Scientist: The target is a SIMPL domain-containing protein from Bacteria, and the binder is a minibinder of 92 residues.
Target sequence: MDRTISVIGEAEISAKPDTVVLDLSVSAHERDYEPTARAAAEQADRLYGAVRKAGFSDSDLKTADFSVNTAYKNVRDENGNYGSVFDGYRCVQRFTLGFPTDMARLAQTLSYIGSCGADPDVRISFTVRDTEMLKERLLTECTVSARKKAEILCRGLGVMPGEVISVKCGDCQPDFMSATGFSVGDRVMPLMAKAGCAENMTPEDVKISESVSFVFGII
Starting binder: MKKKKTEEELEVEEELEEFEDDDDDDDDDNVYINFKAKNPKNIKDVAQFAVDRFEEFLDEGYPINGITIRFKSKDDDGDVEVTIQFILRRKN

In silico complex, binder last:
């Protein structure tokens, strides 16, 4: 029987945002498919035109999502029953535009986007451009946190932590089911889905956190 | 120290009407502040208002979770409506 200890390593980093990101959403809704697709294409053309006027290239405006779906609306019949009827087609297009934080440029860009006639919904957020180094620091600190927790707990119990048996990082699913004991395996499951939390941001601070689960042997 | 406003800035503020949205979003820890401008003189001024108000919230120390701006043009000589929503995190 292998004896183990499970711990969660946690870390948090604060960083100043240096990038503004605009998430643009346009929606066309018509009864027939072809008019819906035509309206969507016209909206995209207007957005690209606006972004050029603001001094960006076409490659700066990135397509994030494009979907066309049938639309339905709720109705009640004469008996009070609730139903759905076809209400045409809806095309939703999402774009992103990022640039170094500059409030004057932001206001100018919003002005062109708002004047182009595409009628976009614009969400503005602030972030850090180079996240790879921050992620590496977070993961490193998670490993330090986990080792320390395991040492503290084991010392209190008169044992020592052994080799690392498993590591679950972020949204990772367990690759293997436990080959033994059913009741032990699923009773103390940590909330593994809590990958790093990026709070929606002010320009002053971006806080990024990470939680990683570790299992060590005991010796 | 109080911020001084120009005559143009005061005119834009008078065009903007604060309103409450009927959407019930109490599954998060946010405060929503909404503004609406119907037929503004200039979209540029409304966009500048959004940025200026955002900076004021930052100076006051509010954490901002997001800003959403909806531009809606209309037919026939420009019935235009712009909605600005500031999404603030509640202070503890």
């Amino acid at each position: 029987m292998d004896r183990t200890i499970s711990v969660i390593g946690e870390a948090e980093i604060s960083a100043k945002p240096d990038t503004v990101v605009l998430d643009l959403s346009v929606s066309a809704h018509e009864r027939d498919y072809e008019p819906t697709a035509r309206a969507a294409a016209e909206q995209a053309d207007r957005l690209y035109g606006a972004v050029r006027k603001a001094g960006f290239s076409d490659s700066d405006l990135k397509t994030a999502d494009f979907s066309v779906n049938t639309a339905y609306k709720n109705v009640r019949d004469e008996n009070g029953n609730y139903g759905s009827v076809f209400d045409g087609y809806r095309c939703v297009q999402r774009f992103t535009l990022g640039f170094p934080t500059d409030m004057a440029r932001l206001a100018q860009t919003l002005s062109y986007i708002g004047s182009c006639g595409a009628d976009p919904d614009v969400r503005i957020s602030f972030t850090v451009r180079d996240t790879e180094m921050l992620k590496e620091r977070l993961l490193t600190e998670c490993t330090v946190s986990a080792r320390k927790k395991a040492e503290i707990l084991c010392r209190g119990l008169g044992v020592m932590p052994g080799e690392v048996i498993s590591v679950k990082c972020g949204d990772c699913q367990p690759d293997f089911m436990s080959a033994t004991g059913f009741s032990v395996g699923d009773r103390v499951m940590p909330l593994m889905a809590k990958a790093g939390c990026a709070e929606n941001m002010t320009p002053e601070d971006v806080k990024i956190s990470e939680s990683v689960s570790f299992v060590f042997g005991i010796i | 120290m109080k911020k001084k406003k120009t005559e143009e800035e005061l005119e834009v503020e008078e065009e903007l009407e604060e309103f409450e949205d009927d959407d019930d979003d109490d599954d998060d820890d946010n405060v929503y502040i909404n503004f609406k401008a119907k037929n503004p003189k200039n979209i540029k001024d409304v966009a500048q208002f959004a940025v200026d108000r955002f900076e004021e919230f930052l100076d006051e120390g509010y954490p901002i979770n997001g800003i959403t701006i909806r531009f809606k043009s209309k037919d026939d000589d420009g019935d235009v409506e712009v909605t600005i929503q500031f999404i603030l995190r509640r202070k503890n």
Every structure and every binding result we discuss is computed, and none has been measured. Tell me what isoleucine 43 to valine, leucine 58 to methionine and lysine 72 to arginine do to affinity for the target.

Colleague: Together they are predicted to raise it, so this mutant becomes the reference. Lys72, on a binder strand, only grazes the target's Asp119. Arg72 hydrogen-bonds to the backbone of Asp119 and forms a salt bridge with the target's Asp121. My inference is that arginine's larger charged group suits this acidic edge. On the binder's helix, Val43 still packs against the target's Gly114, while Met58 loses Leu58's contact with Thr202 and Pro203. No edit is isolated.

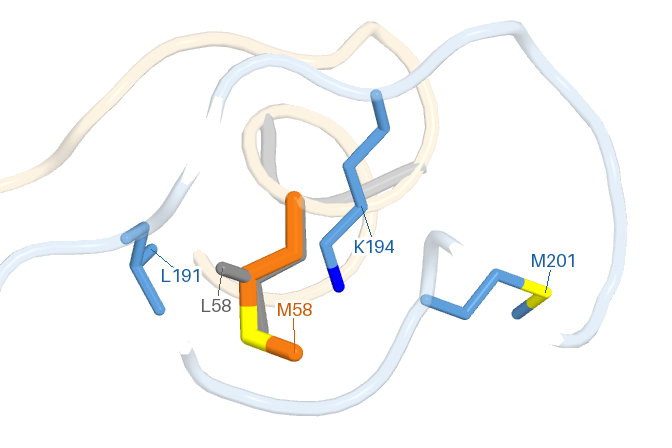
Leucine 58 to methionine, old side chain gray and new one orange, with the target's Leu191, Lys194 and Met201 in blue; the old binder is laid onto the new pose. Dashes in these pictures mark polar contacts in a single prediction; some don't hold up in repeat predictions, and the text doesn't count them.

Scientist: Does combining aspartate 27 to glycine, phenylalanine 54 to alanine, arginine 70 to lysine and serine 73 to arginine make this a weaker binder?

Colleague: Yes, weaker, according to the model, and the reference stands. Phe54 lies on the helix against the target's Met103 and Phe126, and Ala54 reaches neither. Lys70 still touches the target's Asp121 but loses Arg70's salt bridge, and Arg73 gives up Ser73's hydrogen bonds to Asp119. Residue 27 touches nothing in either version. Losing a large aromatic from a nonpolar spot is a likely contributor, though the four edits can't be separated.

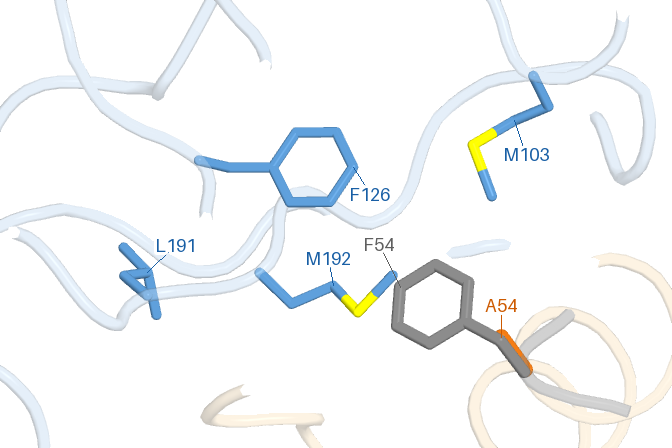
Phenylalanine 54 to alanine, with the target's Met103, Phe126, Leu191 and Met192.

Scientist: How do lysine 44 to aspartate, glutamine 48 to lysine and threonine 68 to aspartate look for binding?

Colleague: Poor; predicted binding deteriorates sharply, and the reference stays. Oddly, the contacts look richer. Asp44 hydrogen-bonds to the target's Ser111 and Ser115, where Lys44 only packs against Ser111. Asp68 adds a salt bridge to the target's Arg123, which Thr68 merely touches. Residue 48 goes from a slight brush with Ala107 to nothing. The contacts don't explain the drop.

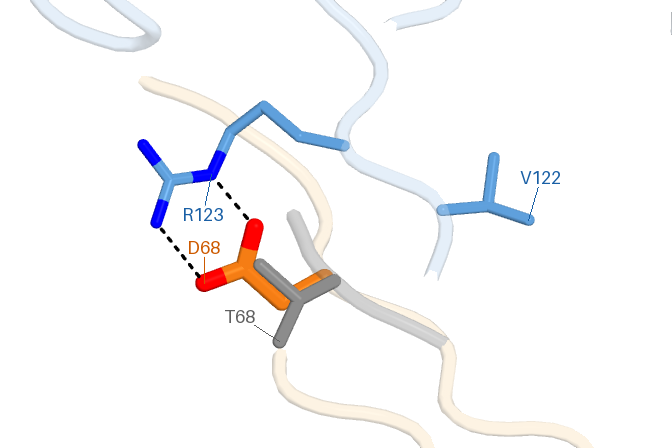
Threonine 68 to aspartate, with the target's Val122 and Arg123.

Scientist: Does the mutant with lysine 44 to serine, methionine 58 to tyrosine, glycine 61 to glutamate and isoleucine 69 to serine outperform the reference?

Colleague: No, it is predicted to underperform badly, and the reference is kept. The model can't place this mutant reliably, so there are no new contacts to read. In the reference, Ile69 sits mid-strand, packing against the target's Leu110 and pairing backbone to backbone with Val122. A small polar serine probably suits that nonpolar neighbor poorly. Lys44 also packs on Ser111, while 58 and 61 have no steady contact, so the blame stays shared.

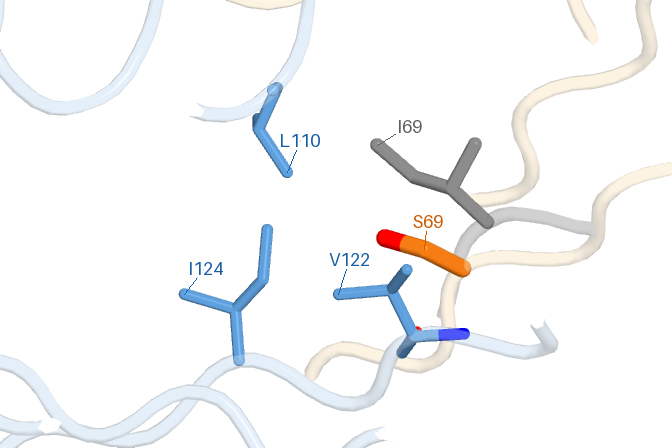
Isoleucine 69 to serine, laid onto the earlier design's pose, with the target's Leu110, Val122 and Ile124.

Scientist: Would ordering aspartate 21 to glutamate, asparagine 65 to leucine, glycine 66 to alanine and threonine 68 to aspartate give me a better binder than the reference?

Colleague: Yes, a better binder is expected, and this mutant becomes the reference. Asp68 forms a salt bridge with the target's Arg123, where Thr68 only packs, and Ala66 now packs on that same arginine. Leu65 trades faint touches on Ala179, Thr180 and Phe182 for one on Ser125. Residue 21 has no steady contact. Opposite charges meeting at Arg123 may help. Asp68 also appears in the mutant with Asp44 and Lys48 that fares so badly, so it evidently doesn't doom a design by itself.

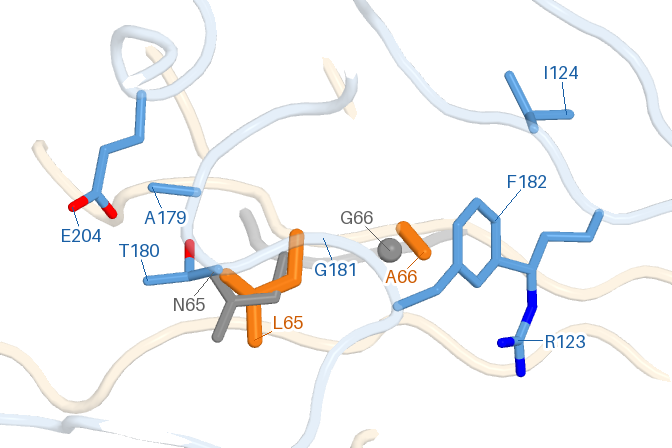
Asparagine 65 to leucine and glycine 66 to alanine, with the target's Arg123, Ile124, Ala179, Thr180, Gly181, Phe182 and Glu204.

Scientist: Would you keep or drop the mutant with lysine 44 to phenylalanine, isoleucine 64 to valine and arginine 89 to leucine?

Colleague: Either way; predicted binding hardly shifts, so the reference stays as it is. Phe44 packs more widely than Lys44, on the target's Ala107, Gln108 and Ser111, and its backbone hydrogen-bonds to Ser111. Against that, Leu89 loses Arg89's faint touch on Val188 and Met189, and Ala66 comes away from Arg123. Val64 just grazes Ala179. Gains and losses may simply cancel.

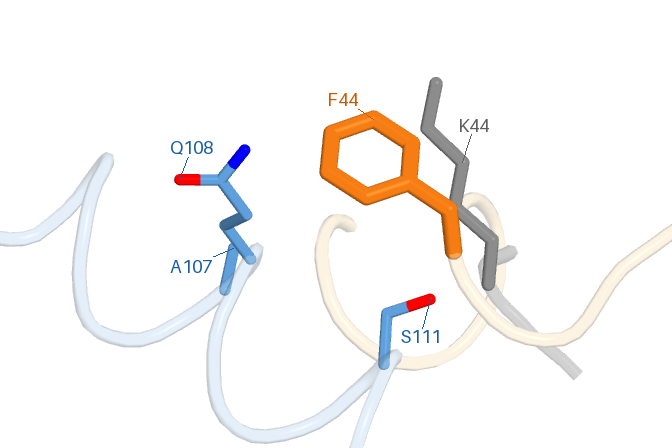
Lysine 44 to phenylalanine, with the target's Ala107, Gln108 and Ser111.

Scientist: Tell me what aspartate 29 to leucine, glutamate 55 to aspartate and phenylalanine 71 to glutamate do to affinity.

Colleague: They are predicted to lower it by a lot, and the reference holds. No dependable pose emerges. In the reference, Phe71 packs on the target's Gly114, Pro120 and Val122 and pairs through its backbone with Pro120. An acid probably suits neither that nonpolar surface nor nearby Asp119. Glu55 packs on Met103, so its edit may matter too; Asp29 touches nothing.

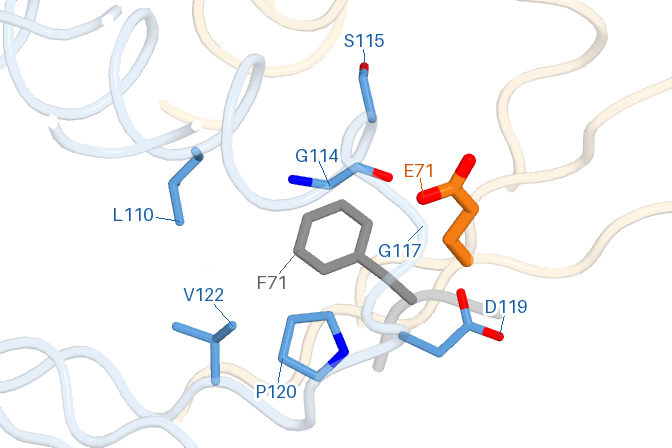
Phenylalanine 71 to glutamate, laid onto the earlier design's pose, with the target's Leu110, Gly114, Ser115, Gly117, Asp119, Pro120 and Val122.

Scientist: Does combining glutamate 55 to glutamine, glutamate 60 to glycine, glycine 61 to alanine and aspartate 68 to glutamate make a weaker binder?

Colleague: Yes, much weaker by prediction, and the reference is unchanged. Gln55 barely meets the target's Met103, where Glu55 packs. Glu68 keeps the salt bridge to Arg123 and packs on it as well, so that charge pairing survives. Ile69 loses its packing on Ile124. Residues 60 and 61 have no steady contact before or after. These changes seem too small to account for so large a fall.

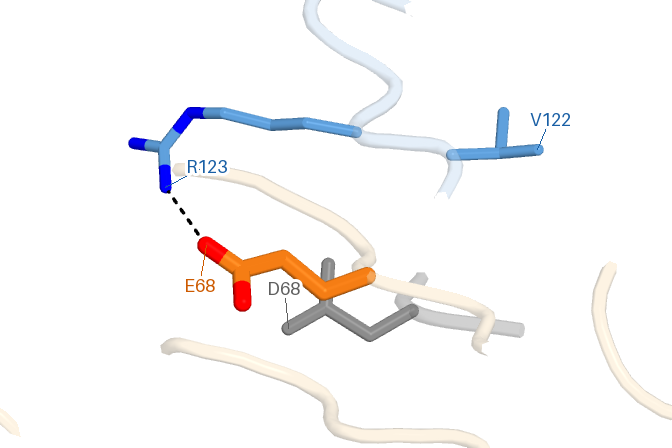
Aspartate 68 to glutamate, with the target's Val122 and Arg123.

Scientist: How do aspartate 29 to tryptophan, methionine 58 to phenylalanine and aspartate 59 to tryptophan look for binding?

Colleague: Poor; predicted binding falls steeply, and the reference remains. The pose is unreliable again. In the reference, Met58 now packs on the target's Met201, Thr202 and Pro203 near the helix's end, with Asp59 grazing Ala198. Two bulky aromatics side by side may crowd that spot, but Trp29 arrives with them and nothing separates the three.

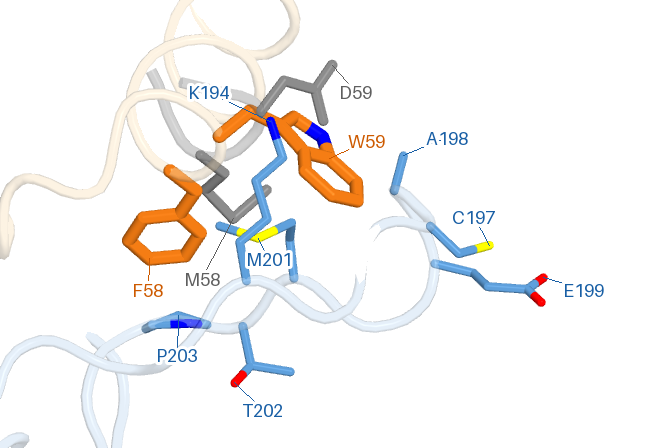
Methionine 58 to phenylalanine and aspartate 59 to tryptophan, laid onto the earlier design's pose, with the target's Lys194, Cys197, Ala198, Glu199, Met201, Thr202 and Pro203.

Scientist: Does the mutant with aspartate 29 to lysine, alanine 47 to leucine, leucine 65 to glycine and isoleucine 67 to leucine outperform the reference?

Colleague: No, the model has it underperforming badly, and the reference is retained. It finds no trustworthy pose. In the reference, Ala47 fits on the helix against the target's Leu110 and Ser111, and Ile67 packs on Ile124 while pairing with its backbone. Leucine's extra bulk at 47 may be hard to fit, but that is a guess among four edits.

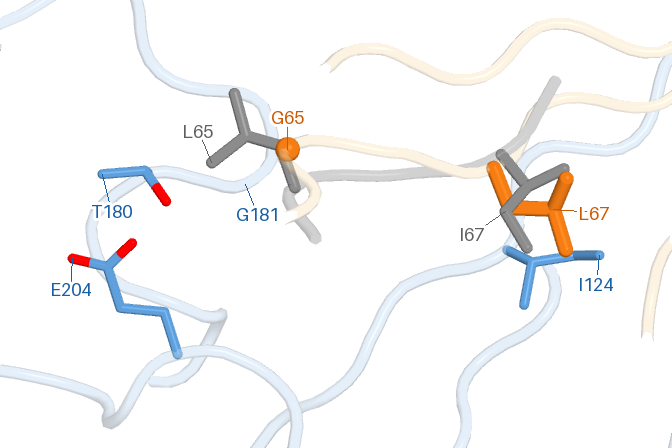
Isoleucine 67 to leucine and leucine 65 to glycine, laid onto the earlier design's pose, with the target's Ile124, Thr180, Gly181 and Glu204.

Scientist: Would ordering alanine 50 to isoleucine, isoleucine 64 to valine and lysine 91 to leucine give me a better binder?

Colleague: Yes, a better one is predicted, and it becomes the reference. Ile50, on the helix, lightly touches the target's Leu110, which Ala50 doesn't reach. Ala47 gains packing on Ala107, while Lys44 loses its firm hold on Ser111. Residues 64 and 91 make no steady contact. A larger nonpolar side chain near Leu110 may help, but the contact is slight and the edits come as a set.

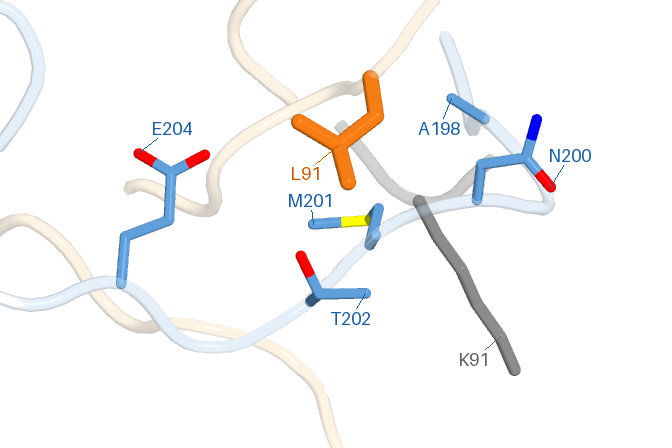
Lysine 91 to leucine, the old binder laid onto the new pose, with the target's Ala198, Asn200, Met201, Thr202 and Glu204.

Scientist: Keep or drop tyrosine 32 to serine, valine 43 to isoleucine and arginine 90 to lysine?

Colleague: Either way; predicted binding is about the same, so the reference stays. Ile43 packs on the target's Ser111 as well as Gly114, while Val43 meets only Gly114. Elsewhere, Ala47 loses Ala107 and Ala66 loses Arg123. Residues 32 and 90 touch nothing. Valine and isoleucine are similar nonpolar side chains, which fits the flat result.

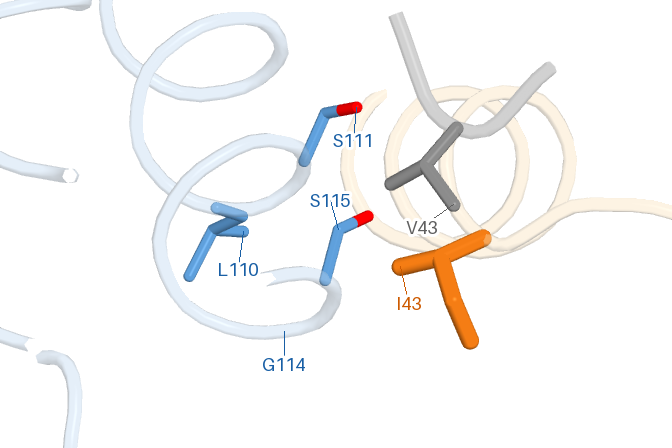
Valine 43 to isoleucine, with the target's Leu110, Ser111, Gly114 and Ser115.

Scientist: What do valine 51 to methionine, leucine 65 to glutamine and isoleucine 69 to methionine do to affinity?

Colleague: They lower it markedly, the model predicts, and the reference stands. Met51 keeps the target's Met103 and Ala107 but loses Leu106. Met69 keeps Leu110 and the backbone pairing with Val122 but loses Ile124. Residue 65 makes only faint contacts either way. Methionine is nonpolar too, so side-chain shape may matter here, not just greasiness.

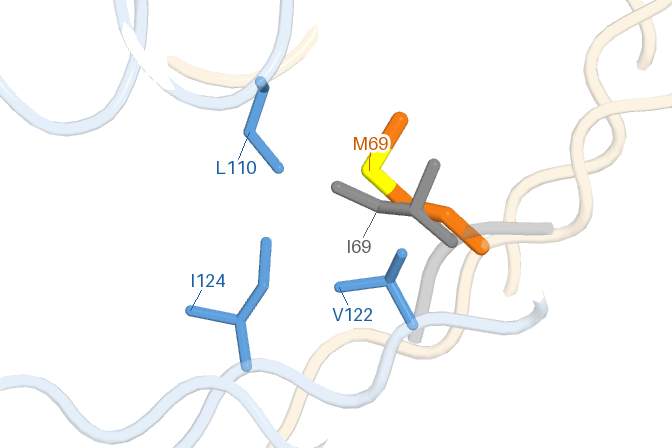
Isoleucine 69 to methionine, the old binder laid onto the new pose, with the target's Leu110, Val122 and Ile124.

Scientist: Do aspartate 28 to glutamine, lysine 44 to leucine and arginine 90 to tryptophan make it a weaker binder?

Colleague: No, predicted binding is essentially unchanged, and the reference is kept. Leu44 packs on the target's Ser111 and its backbone hydrogen-bonds there, where Lys44 only brushes it. Meanwhile Glu55 loses Met103. Residues 28 and 90 stay clear of the target. As with Phe44, firmer contact at this position brings no predicted gain.

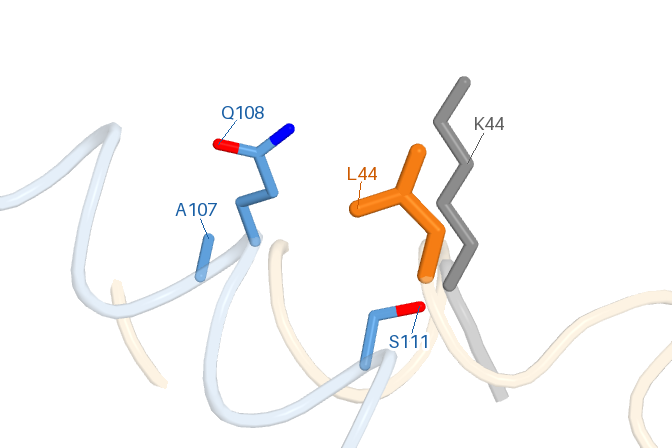
Lysine 44 to leucine, with the target's Ala107, Gln108 and Ser111.

Scientist: How do asparagine 34 to serine, proline 63 to valine and isoleucine 87 to leucine look?

Colleague: Unremarkable, with predicted binding about level, so the reference carries on. Val63 only grazes the target's Pro203, on which Pro63 packs, and Leu87 loses a faint touch on Arg123. Residue 34 is out of contact. Glu55 and Ala66 also lose their packing, yet the prediction holds, so these contacts are probably minor.

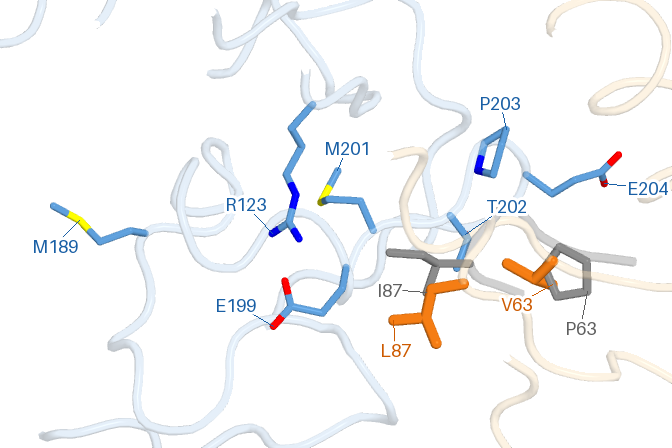
Proline 63 to valine and isoleucine 87 to leucine, with the target's Arg123, Met189, Glu199, Met201, Thr202, Pro203 and Glu204.

Scientist: Does the mutant with tyrosine 32 to aspartate, alanine 47 to asparagine and isoleucine 69 to arginine outperform the reference?

Colleague: No, it is predicted to do far worse, and the reference stays. The model offers no dependable pose. Ala47 and Ile69 both pack on the target's Leu110 in the reference, so a polar and a charged side chain there probably clash with a nonpolar surface. Tyr32 has no contact to lose, though that doesn't clear its edit.

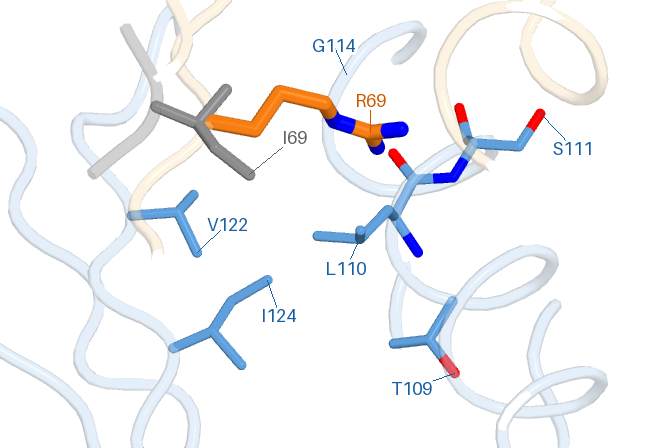
Isoleucine 69 to arginine, laid onto the earlier design's pose, with the target's Thr109, Leu110, Ser111, Gly114, Val122 and Ile124.

Scientist: Would ordering glutamate 21 to methionine, aspartate 28 to valine, valine 43 to leucine and isoleucine 67 to phenylalanine give me a better binder?

Colleague: No, a far worse one is expected, and the reference holds. The listed contacts hardly show why. Phe67 still packs on the target's Ile124 and pairs with its backbone, and Leu43 adds Ser115 to Gly114. Met21 loses a faint touch on Pro190, and residue 28 touches nothing. The extra bulk at 43 and 67 may strain the fit, but that is only a possibility.

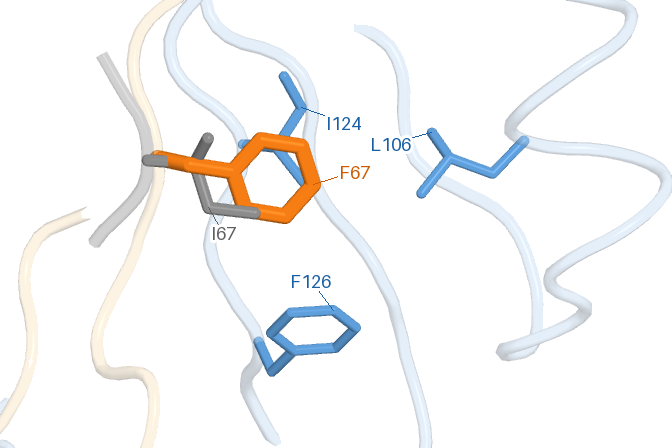
Isoleucine 67 to phenylalanine, the old binder laid onto the new pose, with the target's Leu106, Ile124 and Phe126.

Scientist: Keep or drop alanine 47 to valine, phenylalanine 71 to lysine and arginine 90 to tryptophan?

Colleague: Either way; the prediction barely moves, and the reference remains. Val47 keeps all of Ala47's contacts. Lys71 gives up Phe71's packing and its backbone pairing with the target's Pro120, but gains a salt bridge to Asp119. Trp90 packs on Met189 and Met192. Attraction between lysine and aspartate may offset what the aromatic loses.

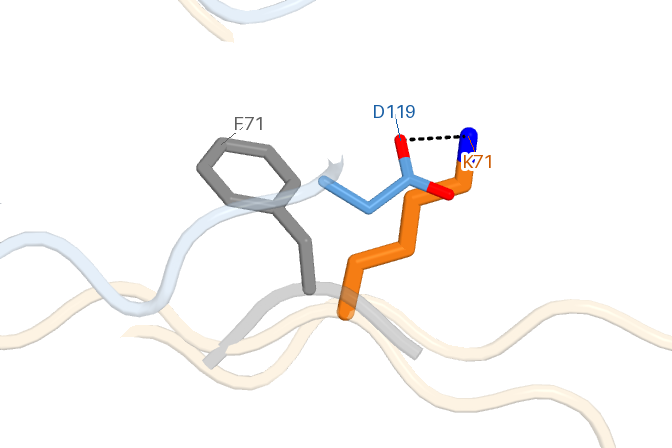
Phenylalanine 71 to lysine, the old binder laid onto the new pose, with the target's Asp119.

Scientist: Which design comes out best, then?

Colleague: The mutant that brings in Ile50, Val64 and Leu91, on top of the two earlier sets carried forward. It is predicted to bind far better than the start.
Best design: MKKKKTEEELEVEEELEEFEEDDDDDDDDNVYINFKAKNPKNVKDVAQFIVDRFEEFMDEGYPVLAIDIRFRSKDDDGDVEVTIQFILRRLN

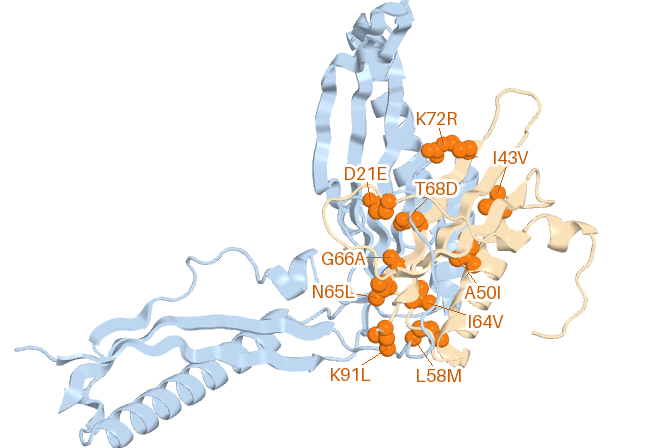
The whole complex, target pale blue and binder pale orange, with side chains that differ from the start as orange spheres.

Scientist: What does this target want from a binder?

Colleague: The predictions favor a strand and a helix working together. On the strand, keep isoleucine at 67 and 69, beside the target's Ile124, Val122 and Leu110. Every replacement tried there sits in a sharply worse mutant, though always with other edits. Put charge where the target offers its opposite: Asp68 for Arg123, and Arg70 and Arg72 for Asp121. Ser73 suits Asp119. At 71, phenylalanine works and lysine looks tolerable, but avoid glutamate.

On the helix, keep Phe54 and Val51 against the nonpolar surface around Met103. Keep 47 small: alanine or valine, rather than leucine or asparagine. Valine and isoleucine look interchangeable at 43. Position 44 accepts lysine, phenylalanine or leucine, while aspartate and serine appear only in failing mutants. Above all, avoid polar or charged side chains facing Leu110, and don't count contacts as proof: several mutants gain them and are still predicted to bind worse.